The target was the gamma-glutamylcyclotransferase AIG2-like domain-containing protein from Clostridium.

Target sequence: MVQYLFVYGSLRDGFFNFDKYIKDQIISRRLGKIKGILYHMPNKGYPAALKGNGEVVGEVIELKNWNENIKSLDAMENYISDRNENNEYNRELVEVEIMENEDKGKKLKAFAYLYNMNDEDVFNKNSIYISHGDWKKFMLEENK

Starting minibinder sequence: DEELLGNSLAYFMVRYSLRFLAREDAQGRRIRRLFYRYLRLRKEGREEEAAAVKEELKREARERGESSARLIDYLLQVVD

A model of the two together, with the target as the first chain:
Amino acid sequence: MVQYLFVYGSLRDGFFNFDKYIKDQIISRRLGKIKGILYHMPNKGYPAALKGNGEVVGEVIELKNWNENIKSLDAMENYISDRNENNEYNRELVEVEIMENEDKGKKLKAFAYLYNMNDEDVFNKNSIYISHGDWKKFMLEENK
Amino acid sequence: DEELLGNSLAYFMVRYSLRFLAREDAQGRRIRRLFYRYLRLRKEGREEEAAAVKEELKREARERGESSARLIDYLLQVVD
């Protein structure tokens, strides 16, 4: 069974973790979006996607050697185990709407790393809401 | 100073994080200054001086707090 990864932050093309974890392991990469609410965490340098009714823009990726690569990604994202309160991100299956090529508008399931928000007041103090849902666009806009 | 980072998308988050720290407090401003001094010394090939500044930068970040220490360690990984 083919497994997909949805990436919306530093694992996207052009960022540090893409080069480190994704670039040499890609079978396919397509623009996509999921339901969710996106924030940037300046105190950490990377974004947080939470469950919610907004949109999060990213890329749906088919990886070579899924079993080995997902272990490396889990370690990098500090995902320890299912529903562990000490996870930094939770790896969850989400529905992705494909936004390009002949499959535009079609939906598939992909794994995504959603942020494990433990304290809403601390999170709100340190985080910046991204209303258009695209972290790559946000970085480009803020670095003019 | 920010031109020391170049125009790679990977470096945009570094620039943004340093701007954020500088807006937060005086220690954040010192951390940003040290970060760009480190980059300048490296670019000039002054490796011993760059190493000393890097250690001062890490110390300042730890003194500011664990979250700052982790952030600066991450930003250094991006640029090193």

All structures and changes in binding described here were predicted by computer, and none was measured in the laboratory.

## Design 1: F12H

With the swap F12H installed, the binder was predicted to be inferior to the starting sequence, which remained the reference. F12, in the binder's first helix, had rested against target L140 and N143, while the variant had no reliable placement. Histidine, smaller and more polar, may have covered this patch less well.

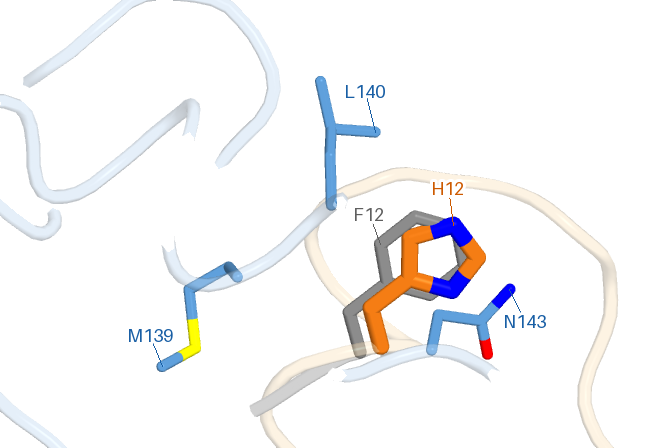
F12H near target M139, L140 and N143, with the old side chain gray, the new one orange and target residues blue. Only one of the repeated predictions is pictured each time, with dashes for its possible hydrogen bonds; the description keeps to bonds found in a majority of the models.

## Design 2: L71E/Y74Q

L71E/Y74Q left the binder far weaker in the prediction. In its fourth helix, L71 had lain against target K44, and Y74 against target F16. No dependable complex emerged. Lost nonpolar surface was a plausible cause, although neither swap was tested alone.

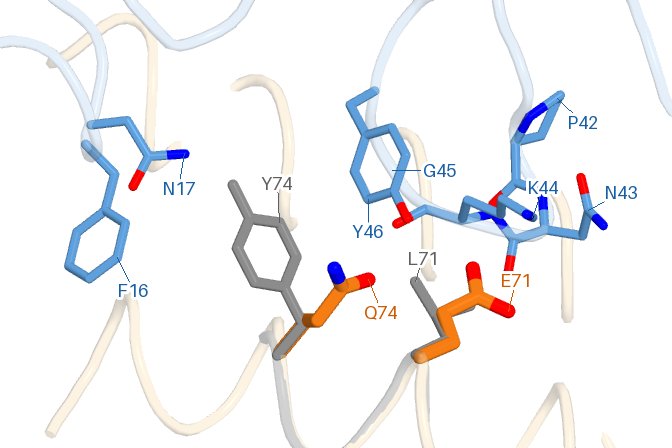
L71E/Y74Q laid onto the reference's pose, near target F16, N43, K44 and G45.

## Design 3: F20L

Introducing F20L gave much looser predicted binding. The binder's F20, in helix 1, had met target P42, and the variant could not be placed with confidence. Aromatic rings stack well on proline, so leucine probably lacked the flat face this site favored.

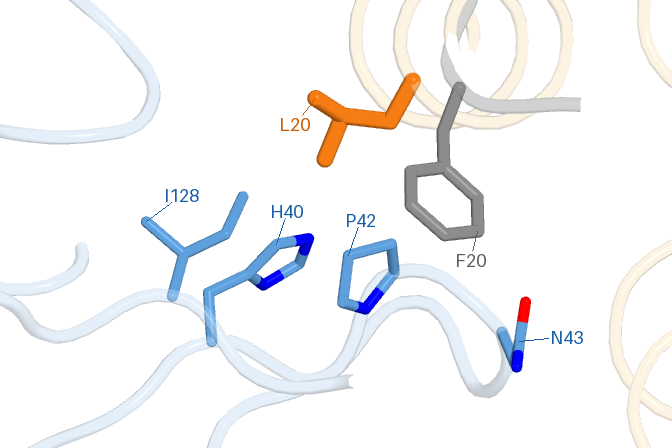
F20L beside target H40, P42, N43 and I128.

## Design 4: M13Q

The M13Q variant's predicted affinity rose, and it became the reference. In helix 1, methionine had touched target G45 and W135. Glutamine kept the tryptophan contact and formed a hydrogen bond to the G45 backbone. Its similar reach, combined with a polar tip, likely explained the gain.

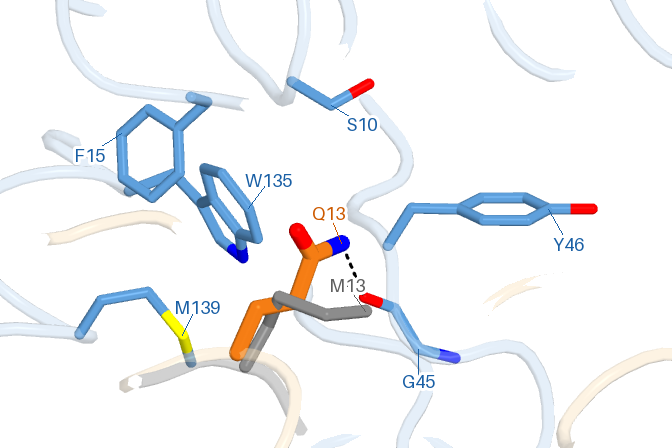
M13Q among target F15, G45, W135 and M139.

## Design 5: F12W

Edited by F12W, the binder was expected to bind far less strongly. Tryptophan retained the contacts with target L140 and N143 but lost the one with M139, and binder R70 came close to the similarly charged target K44. The larger ring may have shifted the binder unfavorably.

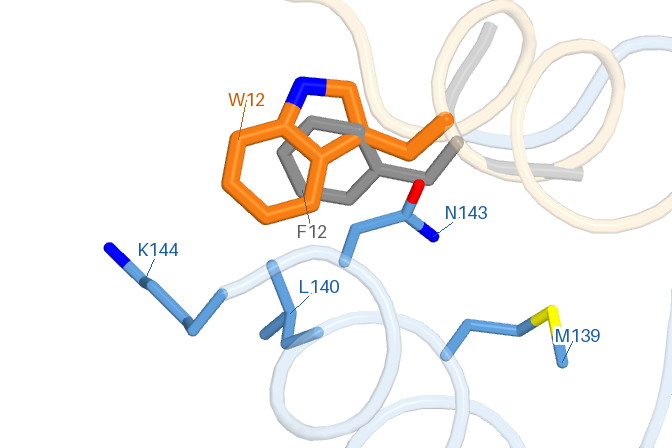
F12W beside target M139, L140, N143 and K144.

## Design 6: L9P/Y16Q

With L9P/Y16Q in place, the modelled binder proved far inferior. In helix 1, L9 had nestled among target G14, F15, K136 and L140, while Y16 had spanned target H40, P42, F138, M139 and E142. The variant's placement was uncertain. Proline could have distorted the helix, and glutamine lacked tyrosine's broad ring.

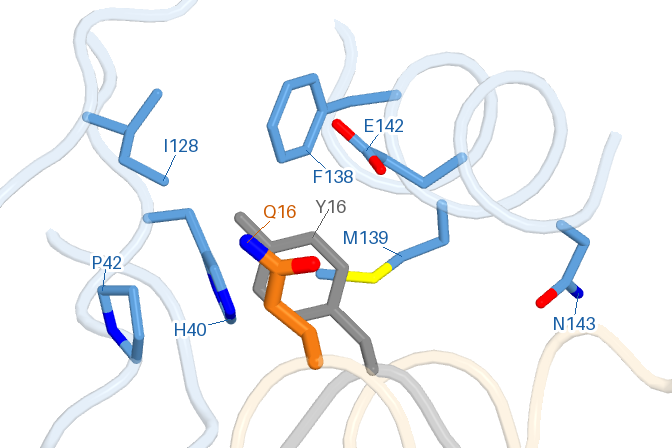
Y16Q among target H40, P42, F138, M139 and E142.

## Design 7: L9M

L9M left predicted binding about equally good, and the reference kept leucine. Methionine reached the same target residues, G14, F15, K136 and L140, suggesting that another hydrophobic side chain of similar size could fill the site.

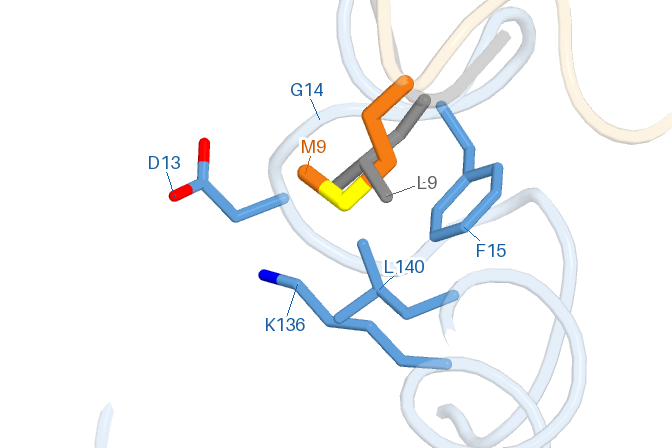
L9M among target G14, F15, K136 and L140.

## Design 8: F20W

Introducing F20W produced tighter computed binding, and the swap joined the reference. Tryptophan preserved the contact with target P42 and extended to N43. Leucine, phenylalanine and tryptophan thus formed a series in which more aromatic surface appeared to help.

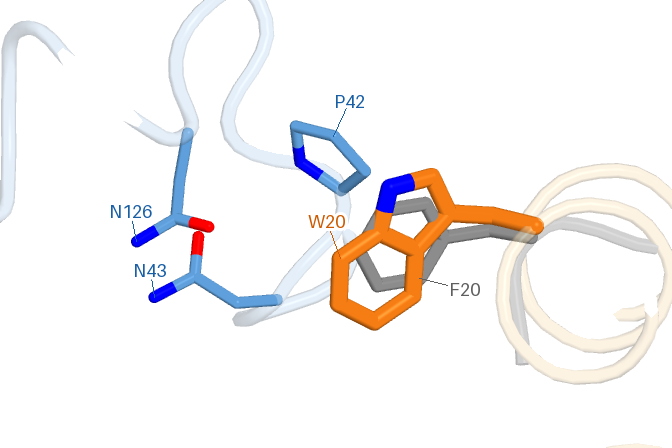
F20W beside target P42, N43 and N126.

## Design 9: S17P/R70P/Q77R

The S17P/R70P/Q77R variant's predicted affinity sank far below that of the reference. Binder S17 had grazed target P42 and G45, binder R70 had brushed target E88, and binder Q77 had leaned on target F16. No trustworthy arrangement was found. Proline cannot donate a backbone hydrogen bond, so damage to helices 1 and 4 was plausible, but the swaps' effects could not be separated.

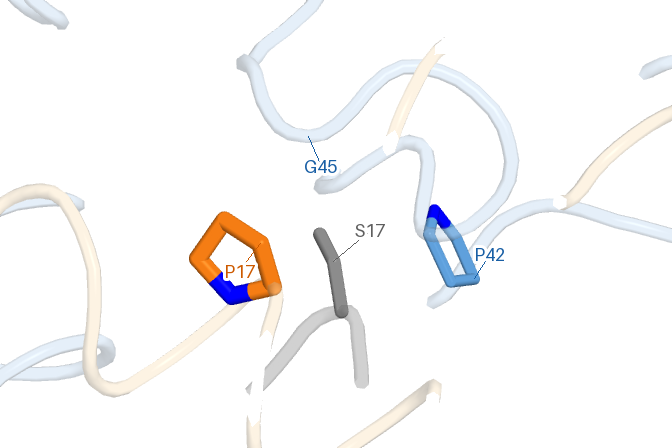
S17P beside target P42 and G45.

## Design 10: A10V/V78W

Carrying A10V/V78W, the binder was predicted to hold the target much less strongly. Binder A10 had only skimmed target G14, F15 and F16, whereas valine pressed on F16. Position 78, in helix 4, met that same ring before and after, and binder Y74 gained contact with target G45. Added bulk may have crowded the space around target F16.

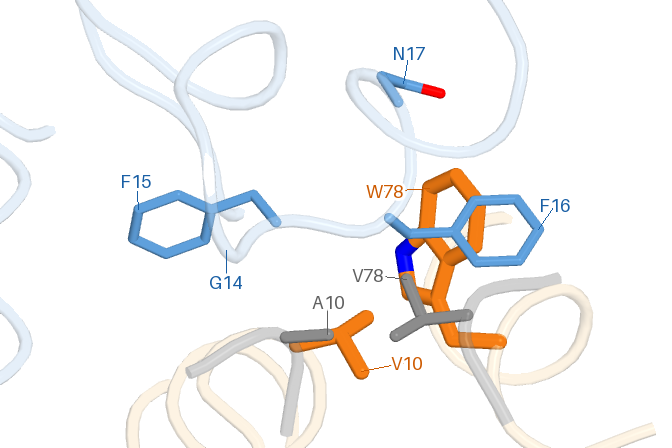
A10V/V78W near target G14, F15, F16 and N17.

## Design 11: L9P/Y16Q/Q77R

With L9P/Y16Q/Q77R installed, computed binding was far poorer. Proline lost touch with target G14, glutamine kept only target E142 from tyrosine's broad patch, and arginine scarcely reached target F16. Binder F12 also lost its backbone hydrogen bond to target N143. A new contact between binder Y74 and target G45 apparently could not offset these combined losses.

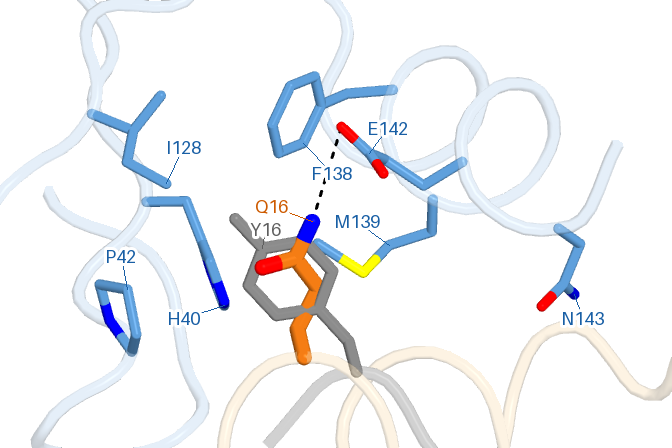
Y16Q near target H40, P42, I128, F138, M139 and E142.

## Design 12: R19P

R19P left a much weaker binder in the model. The arginine, in helix 1, had hydrogen-bonded to the backbone of target E142. Proline made no lasting contact, and the backbone hydrogen bond between binder F12 and target N143 vanished too. That loss, two turns away, suggested a disturbance of the helix itself.

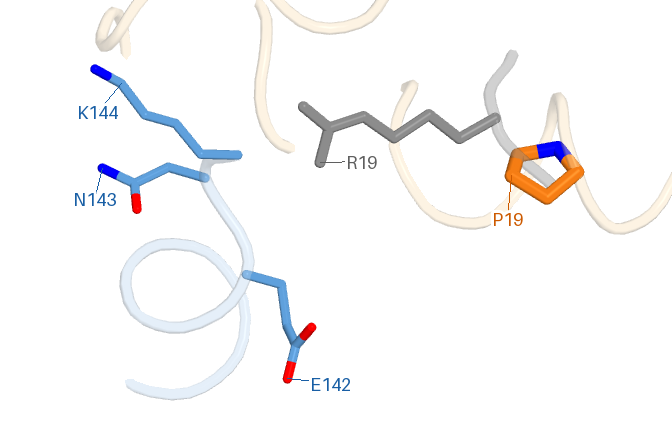
R19P near target E142, N143 and K144.

## Design 13: E48A

Introducing E48A held predicted binding roughly steady, and the swap was not kept. Neither residue at this position in the binder's third helix engaged the target consistently, which fitted the neutral result.

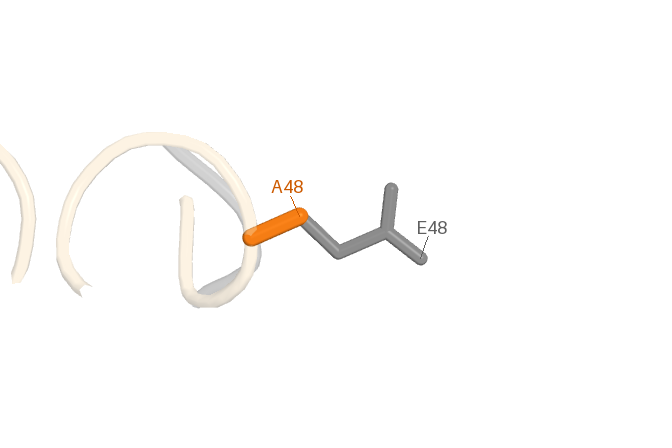
E48A, with no target residue close enough to be drawn.

## Design 14: E24Q

The E24Q variant's computed affinity climbed above that of the reference, which it replaced. Neither side chain at this helix 1 position had a stable target contact. Binder Y74 settled against target G45, but it had also done so in poorer designs, so the contacts did not clearly explain the gain.

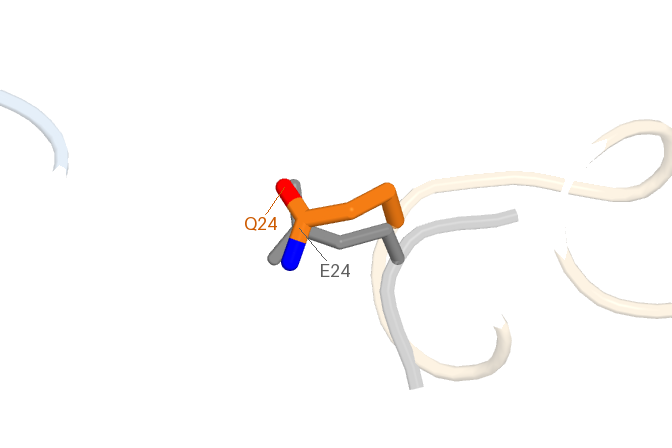
E24Q, with no target residue near enough to show.

## Design 15: Q77E

Edited by Q77E, the binder was expected to bind about as strongly, and the reference kept glutamine. Glutamate stayed against target F16 and added a salt bridge to target K20. Surface ion pairs often contribute little because water competes for both charges, which may have been the case here.

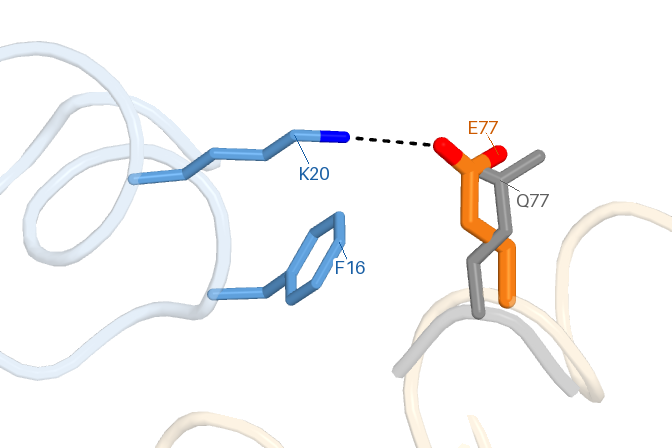
Q77E beside target F16 and K20.

## Design 16: Q13G

With Q13G in place, the binder was predicted to be inferior. Glutamine had touched target F15 and W135 and hydrogen-bonded to the G45 backbone, whereas glycine merely brushed target M139. Binder R15 gained a hydrogen bond to target N143, seemingly too little to compensate for the emptied site.

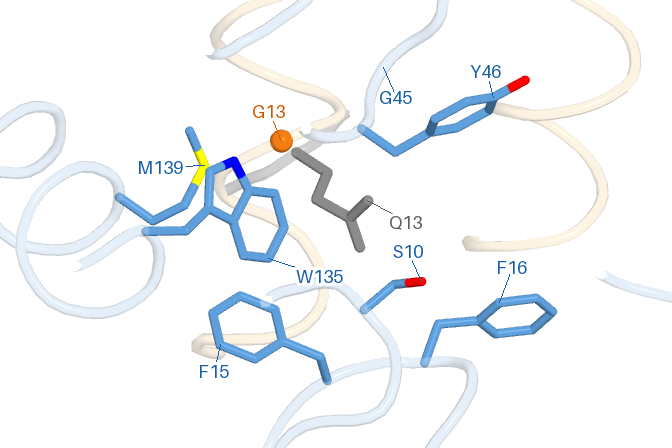
Q13G among target F15, G45, W135 and M139.

## Design 17: F12R/R32A/A69G

F12R/R32A/A69G made the binder stronger in the prediction, and all three swaps entered the reference. Binder R12 still lay along target M139 and L140, but hydrogen-bonded to the backbones of L140 and E142 instead of engaging N143. Binder positions 32 and 69, in helices 2 and 4, had no persistent target contact before or after.

Elsewhere, binder Q13 reached target M139 and binder Y74 reached target F16, while binder A10 and R19 lost their hydrogen bonds to target G14 and E142, respectively. Arginine's nonpolar stem and polar tip may have suited the site, although no swap could be credited alone.

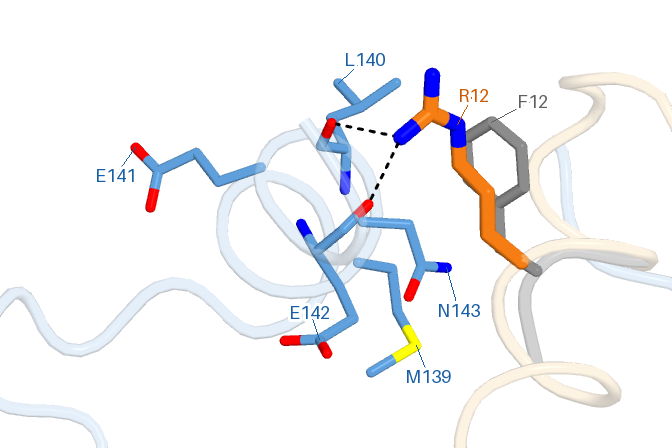
F12R beside target M139, L140, E142 and N143.

## Design 18: Y11G/V78I

Introducing Y11G/V78I tightened modelled binding, and both swaps were carried forward. Binder position 11, in helix 1, had no regular target partner in either form. Isoleucine, like valine, touched target F16, while binder Y74 left that ring. A modest increase in size might have improved the fit, but a contribution from glycine could not be excluded.

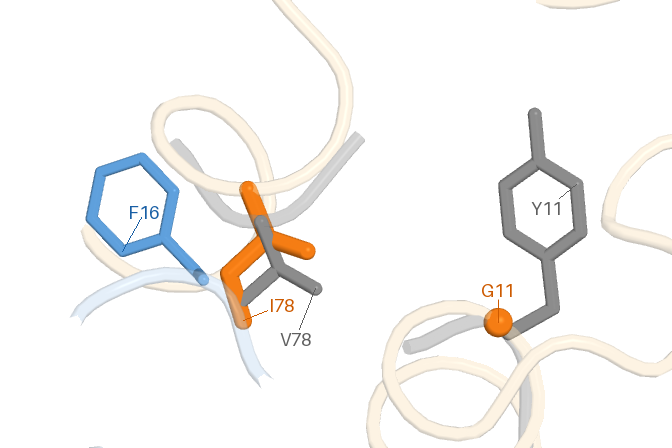
Y11G/V78I shown with target F16.

## Design 19: L9F/R19T

The L9F/R19T variant's predicted affinity fell far below that of the reference. Phenylalanine met the same target residues as leucine, and threonine gave up only a faint contact with target N143. These small changes did not explain so large a drop. Crowding by the ring and threonine's lower helix propensity were both possible causes.

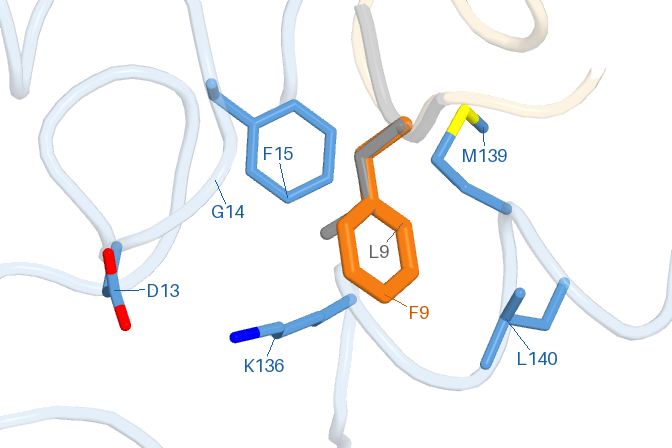
L9F among target G14, F15, K136 and L140.

## What the predictions favored

Design 18 was the best overall, with a confidently modelled interface and far better predicted binding than the start. It carried Y11G/F12R/M13Q/F20W/E24Q/R32A/A69G/V78I.

Final sequence: DEELLGNSLAGRQVRYSLRWLARQDAQGRRIARLFYRYLRLRKEGREEEAAAVKEELKREARERGESSGRLIDYLLQIVD

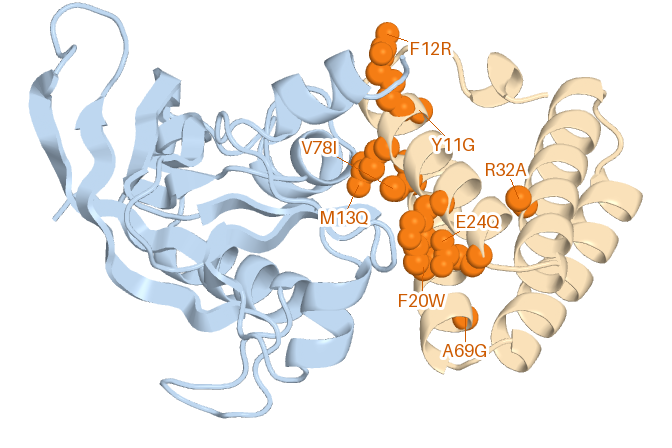
The whole final complex, with the target pale blue, the binder pale orange and side chains that differ from the start as orange spheres.

The binder's first helix carried most of the interface. The clearest predicted preferences were glutamine at 13, bonding to the backbone of target G45, and a large aromatic ring at 20, covering target P42 and N43. Position 9 accepted leucine or methionine between target F15 and L140. At 12, phenylalanine outperformed histidine and tryptophan, while arginine succeeded alongside other swaps. Binder Y16 covered the patch around target H40 and F138, and binder S17 hydrogen-bonded to the backbone of target P42, though neither was varied alone.

The fourth helix supplied the rest, with L71 and Y74 against the target stretch from N43 to Y46, and Q77 and I78 against target F16. Here the favored design had medium-sized hydrophobic side chains at 71 and 78 and an aromatic one at 74, while glutamine and glutamate served about equally at 77.

The predictions disfavored proline within the contacting helices and smaller side chains at 13 or 20. Combined swaps also argued, less directly, against bulky rings at 9 or 78 and against trading the nonpolar surface at 16, 71 and 74 for polar side chains.